# Nanobody variants against a SAM domain-containing protein

The target is a SAM domain-containing protein from Neopterygii.

Target sequence: MSLPKRVSLWTVVDVFDWVKEQYPNQKSVLQVAIFKHDISGRALLRMGEHQLERMGVEVEHLQEILLDILLLRVQEELENLNDIFSECFSS

Starting nanobody sequence: EVKLVESGGGLVQPGGSLRLSCAASGFTSGDNVDGWYRQTPGKQRDLVADIDYNGYADYGDSVKGRFTISRDNTKNTVYLQMNSLKPEDTAVYYCARYNIFDSPRPGYWGQGTQVTVSS

Here is the predicted structure of the unmutated complex.
Amino acid sequence: MSLPKRVSLWTVVDVFDWVKEQYPNQKSVLQVAIFKHDISGRALLRMGEHQLERMGVEVEHLQEILLDILLLRVQEELENLNDIFSECFSS
Amino acid sequence: EVKLVESGGGLVQPGGSLRLSCAASGFTSGDNVDGWYRQTPGKQRDLVADIDYNGYADYGDSVKGRFTISRDNTKNTVYLQMNSLKPEDTAVYYCARYNIFDSPRPGYWGQGTQVTVSS
């Protein structure tokens, strides 16, 4: 089993797969928008309320999706800190 | 029309520091990502760092911990603080802008500024 790659390295297909897994039983406007706008992991990490509204996400779903993206950002930032610490202690 | 103007390049000794500036004029959007790319002869432009209007920054692996990108929205200017410079950081540095919804890229590029790290 390969390890999950960093969110910043996710391709558009990886993002789509994440959306399907996270919201498995919904016809998600987000699933369609991912391919429409070629949203990679780097772009996903940048999605705020304005960007999600432009993608067609309805108001009642915004907070859930924003929280899920925030958790992805936290994960990515922890990896960035780990990279910085590794460089400092390796030299 | 979007126009990007770089400044701050130059010659610096290894271990030194430089601060690059990119002043942007023209249309501004909350969907813009502004940043710095660098290019050595015969190679493609590589991401150094970029930052969006939400303040989320991303860095190339070789510069993490040494370079810091920031944005002053009141001046519509993006800065790259480069510390602990190494000879391999020598390149032409370009300011660039893209919109996250215009994938893969309409891009706006500055004319570039040379950074040389040499003793």
């Amino acid at each position: 089993m390969s390890l999950p790659k960093r969110v910043s390295l996710w391709t558009v297909v990886d993002v789509f797969d994440w959306v399907k897994e996270q919201y498995p039983n919904q016809k998600s406007v987000l699933q369609v928008a991912i391919f429409k706008h070629d949203i990679s992991g780097r772009a996903l990490l940048r999605m705020g309320e304005h960007q999600l509204e432009r993608m067609g996400v309805e108001v009642e779903h915004l907070q859930e999706i924003l929280l899920d993206i925030l958790l992805l950002r936290v994960q990515e930032e922890l990896e960035n800190l780990n990279d910085i610490f590794s460089e400092c202690f390796s030299s | 029309e979007v126009k990007l103007v770089e400044s701050g390049g130059g010659l610096v000794q290894p271990g030194g520091s430089l601060r690059l500036s990119c002043a942007a004029s023209g249309f501004t959007s909350g969907d813009n990502v502004d940043g710095w790319y660098r290019q050595t002869p015969g190679k493609q432009r590589d991401l150094v760092a970029d930052i969006d209007y939400n303040g989320y920054a991303d860095y190339g692996d070789s510069v993490k911990g040494r370079f810091t990108i920031s944005r002053d929205n009141t001046k519509n200017t993006v800065y790259l603080q480069m510390n602990s410079l190494k000879p391999e950081d020598t390149a032409v540095y370009y300011c660039a802008r893209y919109n996250i919804f215009d994938s893969p890229r309409p891009g706006y590029w500055g004319q570039g500024t040379q950074v040389t790290v040499s003793s």

All structures and binding effects described here are predicted by computation, not measured in a laboratory.

## 1. D58M

The starting nanobody is the first parent, the design against which a variant is judged. Its D58, in CDR2, forms a salt bridge with target R42. If D58M is applied, binding is predicted to go up, and this variant becomes the parent.

Methionine gives up the salt bridge but lies against target R42, L45 and R46, while binder Y56 gains a hydrogen bond and packing with target E77. Arginine has a hydrocarbon stem beneath its charged tip, so this patch may reward a flexible, nonpolar partner more than an acid.

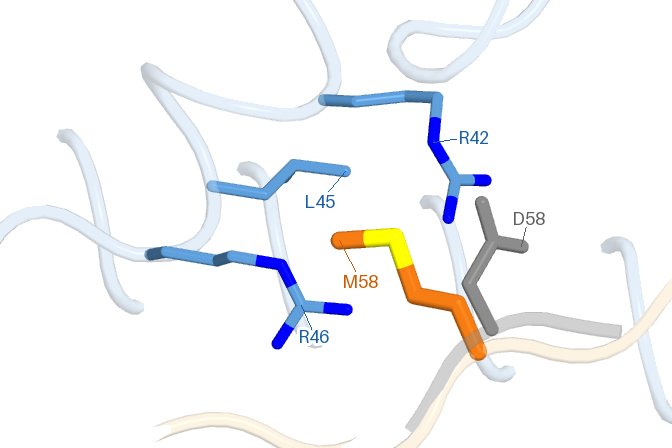
D58M beside target R42, L45 and R46, with the old side chain in gray, the new one in orange and target residues in blue. The close-ups each come from a single predicted structure, whose polar contacts are dashed; the text counts only contacts that most of the models share.

## 2. F101Y

Binder F101, in CDR3, rests against target H37, Q51, R54 and M55 and makes a backbone hydrogen bond to H37. For F101Y, the predicted call is greatly reduced binding, so phenylalanine stays.

Tyrosine keeps only Q51 and R54. Binder I100 picks up target A43 and R46, but binder Y56 loses its hold on target E77. The added hydroxyl probably fits poorly in this partly nonpolar site and displaces the ring.

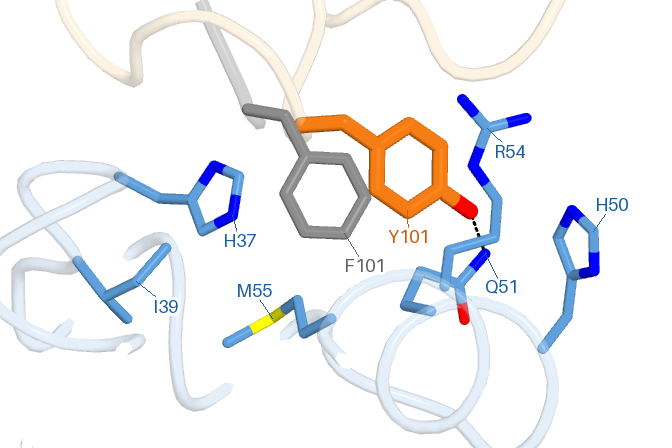
F101Y with target H37, I39, H50, Q51, R54 and M55.

## 3. I100Q

Next door in CDR3, binder I100 touches target M47 and Q51. Owing to I100Q, the modelled complex weakens, and the parent is kept.

Glutamine leaves both partners for target R46, and binder Y56 no longer packs against target E77. A branched hydrocarbon seems to cover this surface better than a polar amide, which is costly to bury without hydrogen bonds.

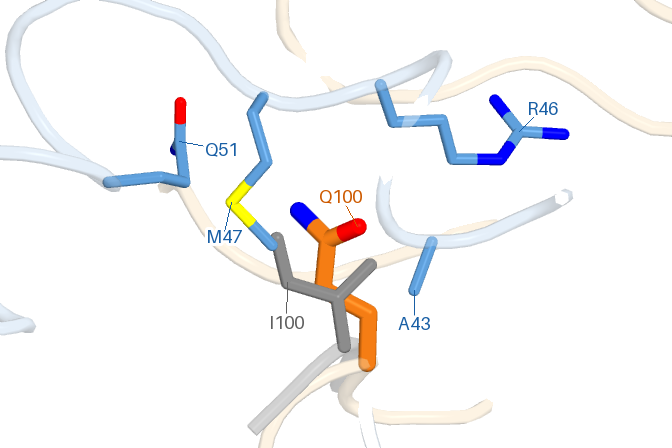
I100Q with target A43, R46, M47 and Q51.

## 4. M58Y

The parent's M58 spans target R42, L45 and R46. Once M58Y is made, the predicted interaction is severely undermined, so methionine remains.

Tyrosine touches target S8 and R42 but misses L45 and R46. Binder Y56 also loses target E77, and binder I100 loses target Q51. The rigid ring probably cannot follow the surface as methionine does, and the misfit appears to spread to other contacts.

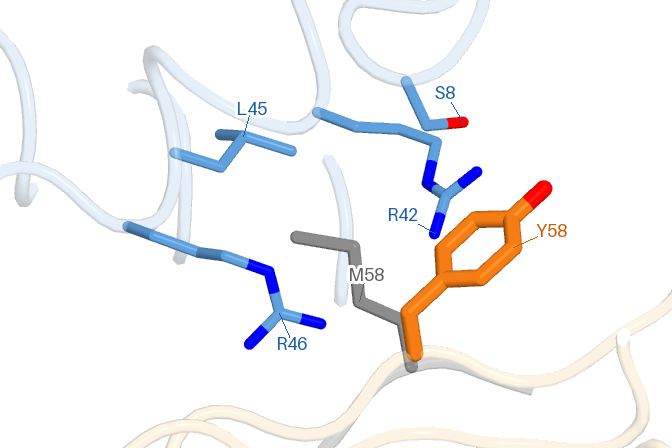
M58Y with target S8, R42, L45 and R46.

## 5. Y53Q

Binder Y53, in CDR2, leans on target R46 and Q51 and hydrogen bonds to the R46 backbone. Put simply, Y53Q is predicted to make the binder stick more tightly. The new parent carries Y53Q/D58M.

Glutamine itself makes no lasting contact. Binder I100 trades target M47 for R46, and binder F101 gains target I39 while losing its backbone hydrogen bond to H37. Binder Y56 stops packing against target E77. Removing the ring may let neighboring loops settle better, although these mixed changes do not clearly explain the gain.

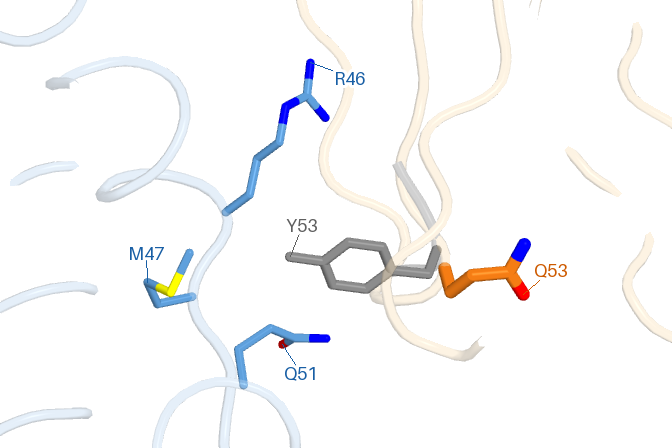
Y53Q with target R46, M47 and Q51.

## 6. D50L

Binder D50, in CDR2, forms salt bridges with target R42 and R46. If D50L is applied, binding is expected to fall sharply, and the swap is dropped.

The variant cannot be placed reliably on the target, so there are no new contacts to read. Leucine is roughly aspartate's shape but has no charge, which suggests that the arginines need a negative partner here.

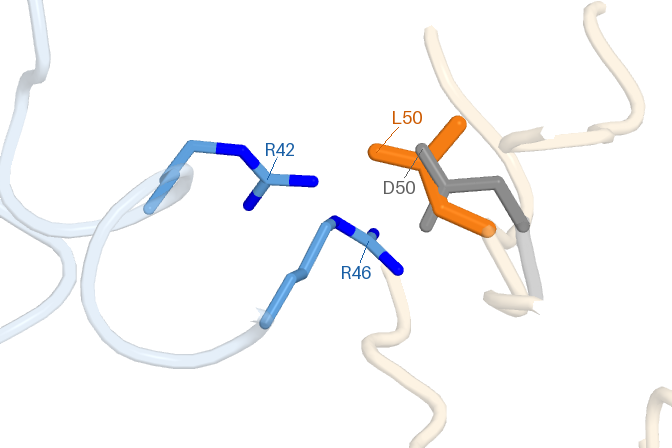
D50L laid onto the parent's pose, with target R42 and R46.

## 7. N54S

In CDR2, binder N54 hydrogen bonds to target Q51 and the backbone of target R46. The predicted call on N54S is essentially no change in binding, and the parent keeps asparagine.

The shorter serine has no persistent partner, and binder D31 loses a hydrogen bond to target H50. These bonds may be worth little overall, as often happens when water can satisfy the same groups.

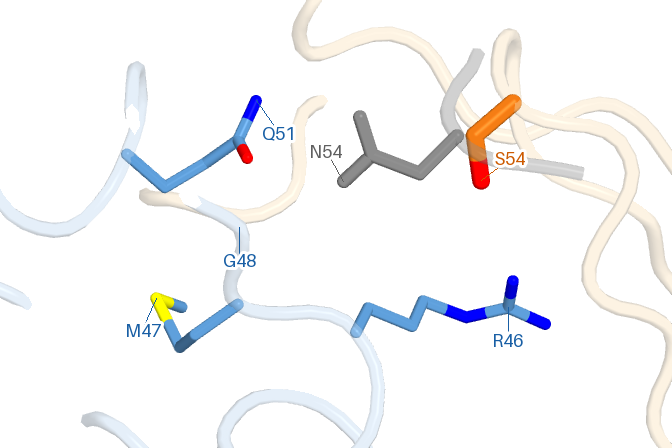
N54S with target R46, M47, G48 and Q51.

## 8. D50I

This swap puts isoleucine in place of binder D50, the partner of target R42 and R46. Owing to D50I, the computed complex weakens greatly, so the parent stands.

No dependable binding arrangement emerges. Isoleucine branches closer to the backbone than leucine, yet the two fare alike, pointing to the missing carboxylate more than to a particular hydrocarbon shape.

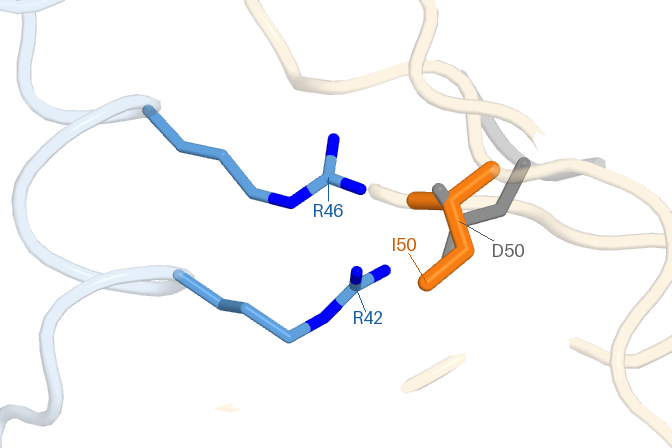
D50I overlaid on the parent's pose, beside target R42 and R46.

## 9. V33Y

Binder V33, in CDR1, sits against target R46. Once V33Y is made, the modelled interaction is badly undermined, and valine is retained.

Tyrosine still touches R46, and binder S103 gains a hydrogen bond to the backbone of target D38. However, binder G30 and D31 lose hydrogen bonds to target Q51 and H50, respectively, and binder F101 loses target I39. The larger side chain probably pushes the surrounding loops out of position.

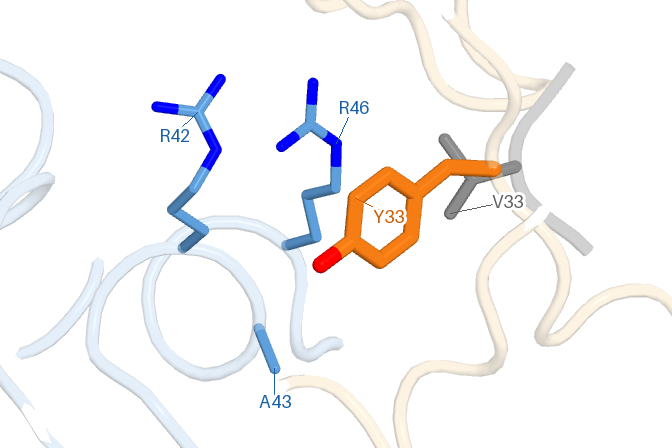
V33Y with target R42, A43 and R46.

## 10. D50S

Here a small, polar serine replaces binder D50, which pairs with target R42 and R46. In short, D50S is predicted to make the binder stick far less tightly, and it is not carried forward.

The prediction does not settle on a trustworthy complex. A hydroxyl can form hydrogen bonds, but serine is shorter than aspartate and neutral, so polarity alone appears insufficient.

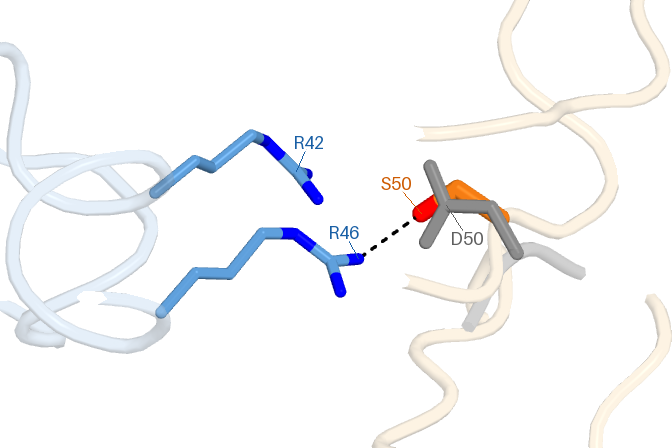
D50S with target R42 and R46.

## 11. G30R

Binder G30, in CDR1, has no side chain and hydrogen bonds to target Q51 through its backbone. If G30R is applied, predicted binding goes up. The parent now carries G30R/Y53Q/D58M.

Arginine preserves the backbone bond and adds packing against target H50, with no contacts lost elsewhere. No salt bridge appears, so the benefit probably comes from covering surface that glycine cannot reach.

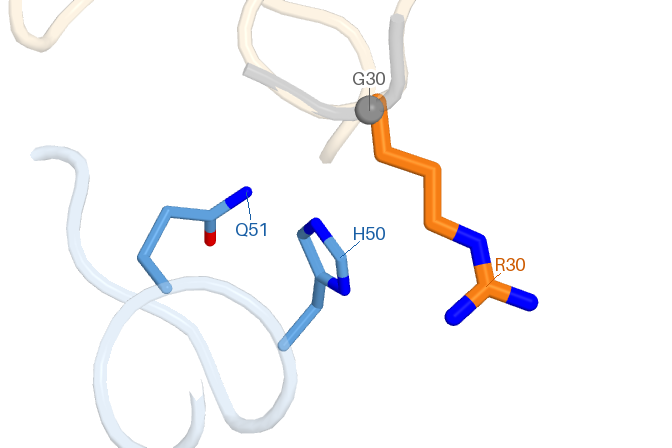
G30R with target H50 and Q51.

## 12. D50W

In the new parent, binder D50 still bridges target R42 and R46. For D50W, the computed verdict is a large loss of binding, and aspartate stays.

Where this variant would sit is uncertain. Tryptophan removes the charge and may also crowd the arginines, though the result with serine shows that added bulk is not needed for a large predicted loss.

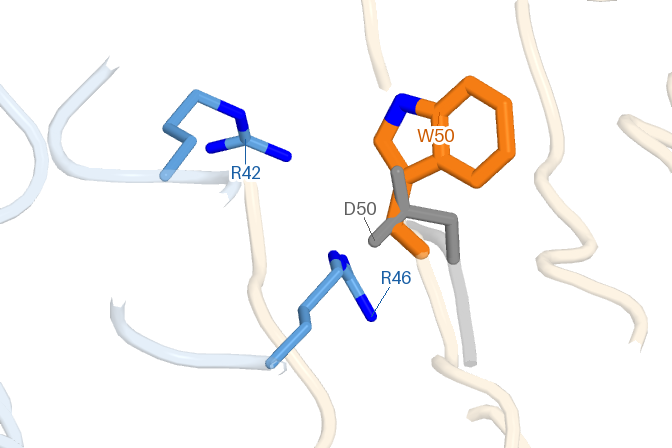
D50W placed on the parent's pose, with target R42 and R46.

## 13. A57T

Binder A57, in CDR2, only grazes target E77. With A57T, the complex is predicted to hold about as well as before, and the parent is unchanged.

Threonine finds no stable contact, while binder Y56 loses its backbone hydrogen bond to target R46 and its hydrogen bond to target E77. Position 57 seems peripheral, but the contacts do not explain why its neighbor's losses cost so little.

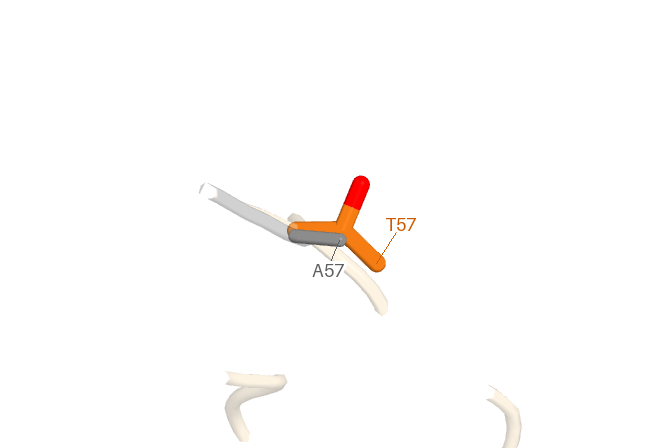
A57T, with no target residue close enough to be drawn.

## 14. R30H

The parent's R30 lies against target H50, with its backbone bonded to target Q51. Once R30H is made, the predicted interaction is preserved at about the parent's level. Arginine is kept.

Histidine makes the same contacts. Since it is shorter and usually neutral, this supports the idea that position 30 benefits from packing against H50 and does not need a positive charge.

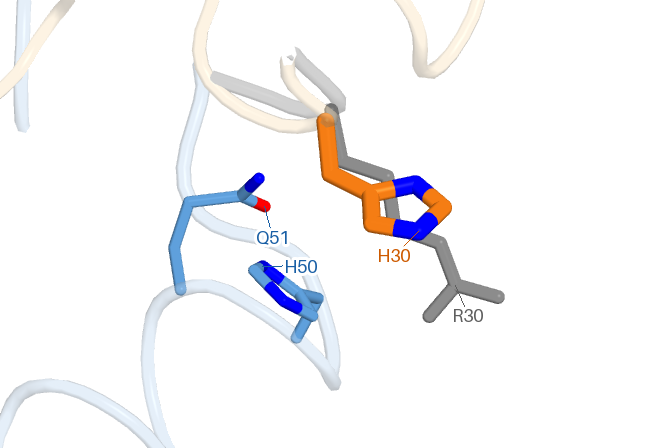
R30H with target H50 and Q51.

## 15. V33E

Binder V33 offers a small nonpolar surface to target R46. Put simply, V33E is expected to make the binder stick much less tightly, so it is set aside.

No reliable pose is found. An acid near an arginine can look attractive, but R46 already pairs with binder D50 and D52. Glutamate may crowd those acids with more negative charge and, like tyrosine, may be too large for valine's space.

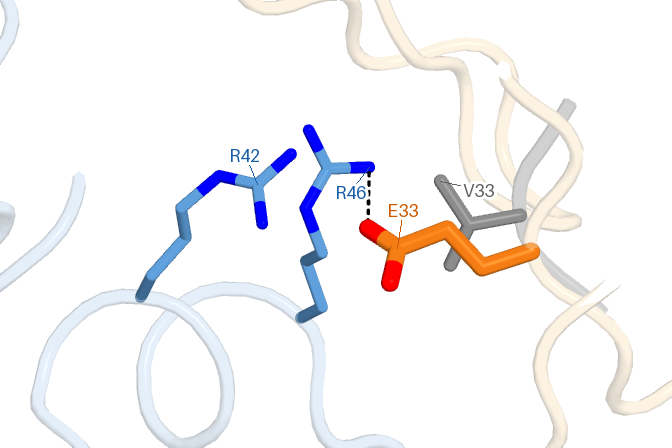
V33E with target R42 and R46.

## 16. M58D

This swap restores the starting aspartate at binder position 58, where methionine touches target R42, L45 and R46. If M58D is applied, binding is predicted to go down, and the parent keeps methionine.

The salt bridge to R42 returns in place of that packing. Binder Y56 gains packing against target R46 but loses its hydrogen bond to target E77. This mirrors the first variant and suggests that flexible, nonpolar coverage remains preferable after the swaps at positions 30 and 53.

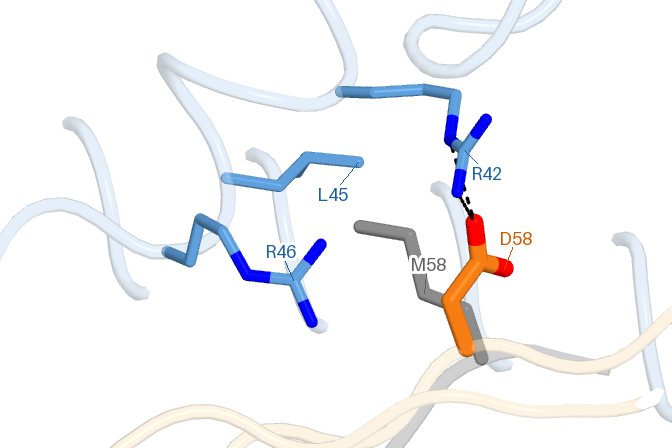
M58D with target R42, L45 and R46.

## 17. D50Q

Glutamine now replaces binder D50, offering an amide where a carboxylate meets target R42 and R46. The predicted call on D50Q is much weaker binding, and the swap is discarded.

The variant has no convincing placement on the target. An amide can accept a hydrogen bond from arginine but cannot balance its charge. Leucine, isoleucine, serine, tryptophan and glutamine differ widely in size and polarity, so their shared lack of negative charge is the likeliest explanation.

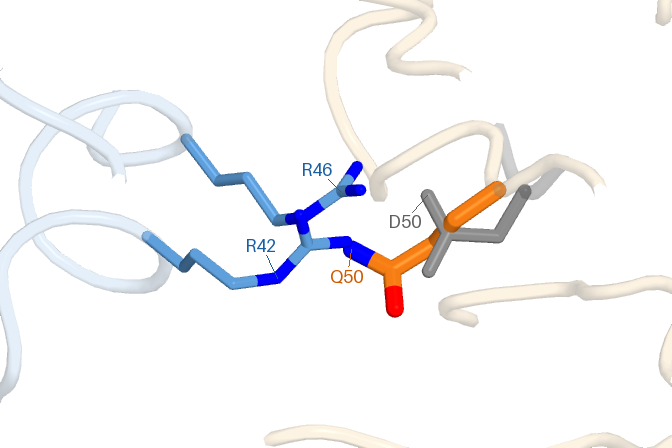
D50Q superimposed on the parent's pose, with target R42 and R46.

## 18. Y56F

Binder Y56, in CDR2, nestles against target L45 and R73, hydrogen bonds to E77 and makes a backbone hydrogen bond to R46. Owing to Y56F, the modelled complex weakens, so tyrosine stays.

Phenylalanine keeps the packing and backbone bond and also touches E77, but it has no hydroxyl to bond with that acid. The hydroxyl therefore seems useful. The E77 bond may not be the whole reason, because A57T loses it with little predicted effect.

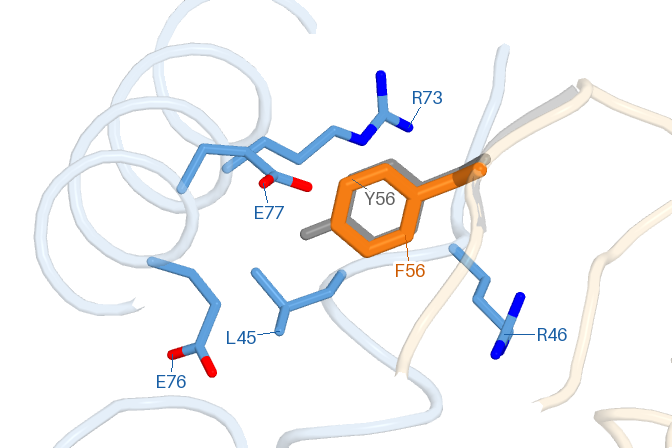
Y56F with target L45, R46, R73, E76 and E77.

## 19. D52W

Binder D52, in CDR2, both presses against target R46 and forms a salt bridge with it. Once D52W is made, the predicted interaction is strongly undermined, and the parent is retained.

The bound arrangement is too uncertain to interpret. Tryptophan removes a charge partner for R46 and adds a large ring beside it. Either could be responsible, and this variant cannot separate them.

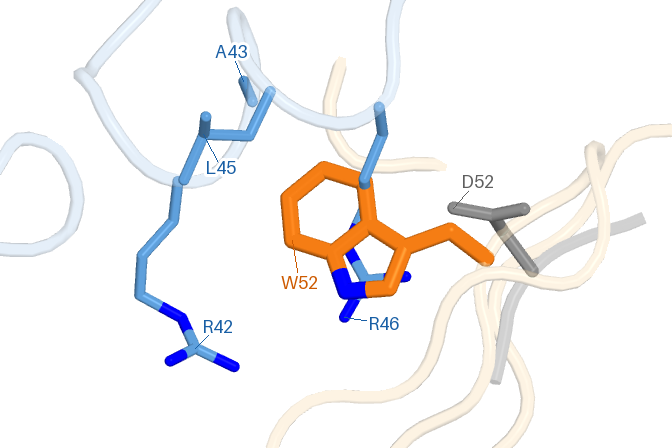
D52W laid onto the parent's pose, with target R42, A43, L45 and R46.

## The final design and what the target wants

The best design carries G30R/Y53Q/D58M. It is predicted to bind far better than the starting nanobody, and its interface is modelled with confidence.

Final sequence: EVKLVESGGGLVQPGGSLRLSCAASGFTSRDNVDGWYRQTPGKQRDLVADIDQNGYAMYGDSVKGRFTISRDNTKNTVYLQMNSLKPEDTAVYYCARYNIFDSPRPGYWGQGTQVTVSS

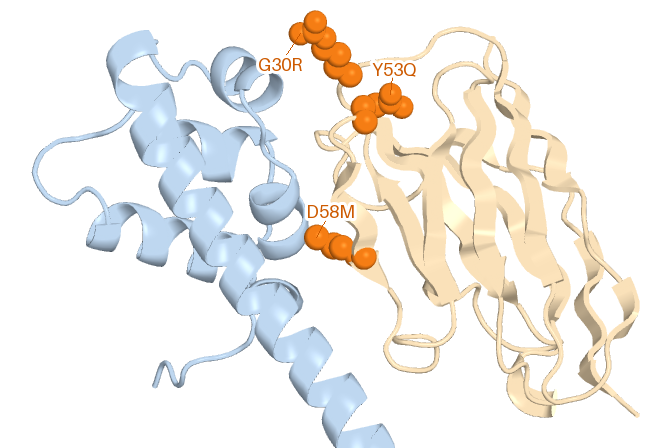
The whole final complex, with the target in pale blue, the binder in pale orange and the side chains that differ from the start as orange spheres.

Above all, the predictions favor a binder organized around target R42 and R46. Binder D50 pairs with both arginines, and D52 adds a salt bridge to R46. Around these acids, the preferred side chains are nonpolar: a compact valine at binder position 33 and a flexible methionine at 58, which also reaches target L45.

Beyond that center, the predictions favor tyrosine at binder position 56, against target L45, R73 and E77, and isoleucine at 100, against target R46 and Q51. Position 101 prefers phenylalanine, on the patch formed by target H37, I39, Q51, R54 and M55. Position 30 benefits from a side chain that reaches target H50, with arginine and histidine serving about equally. At 53, glutamine is favored over tyrosine despite making no lasting contact, while serine at 54 and threonine at 57 make little difference.

The predictions argue most strongly against a neutral residue at binder position 50, tryptophan at 52, a bulky or acidic residue at 33, and tyrosine at 58 or 101. Glutamine at 100, aspartate at 58 and phenylalanine at 56 carry smaller but clear predicted costs. Being near a target arginine is not enough reason to add an acid: the predictions favor one at 50 and 52, but nonpolar packing at 33 and 58.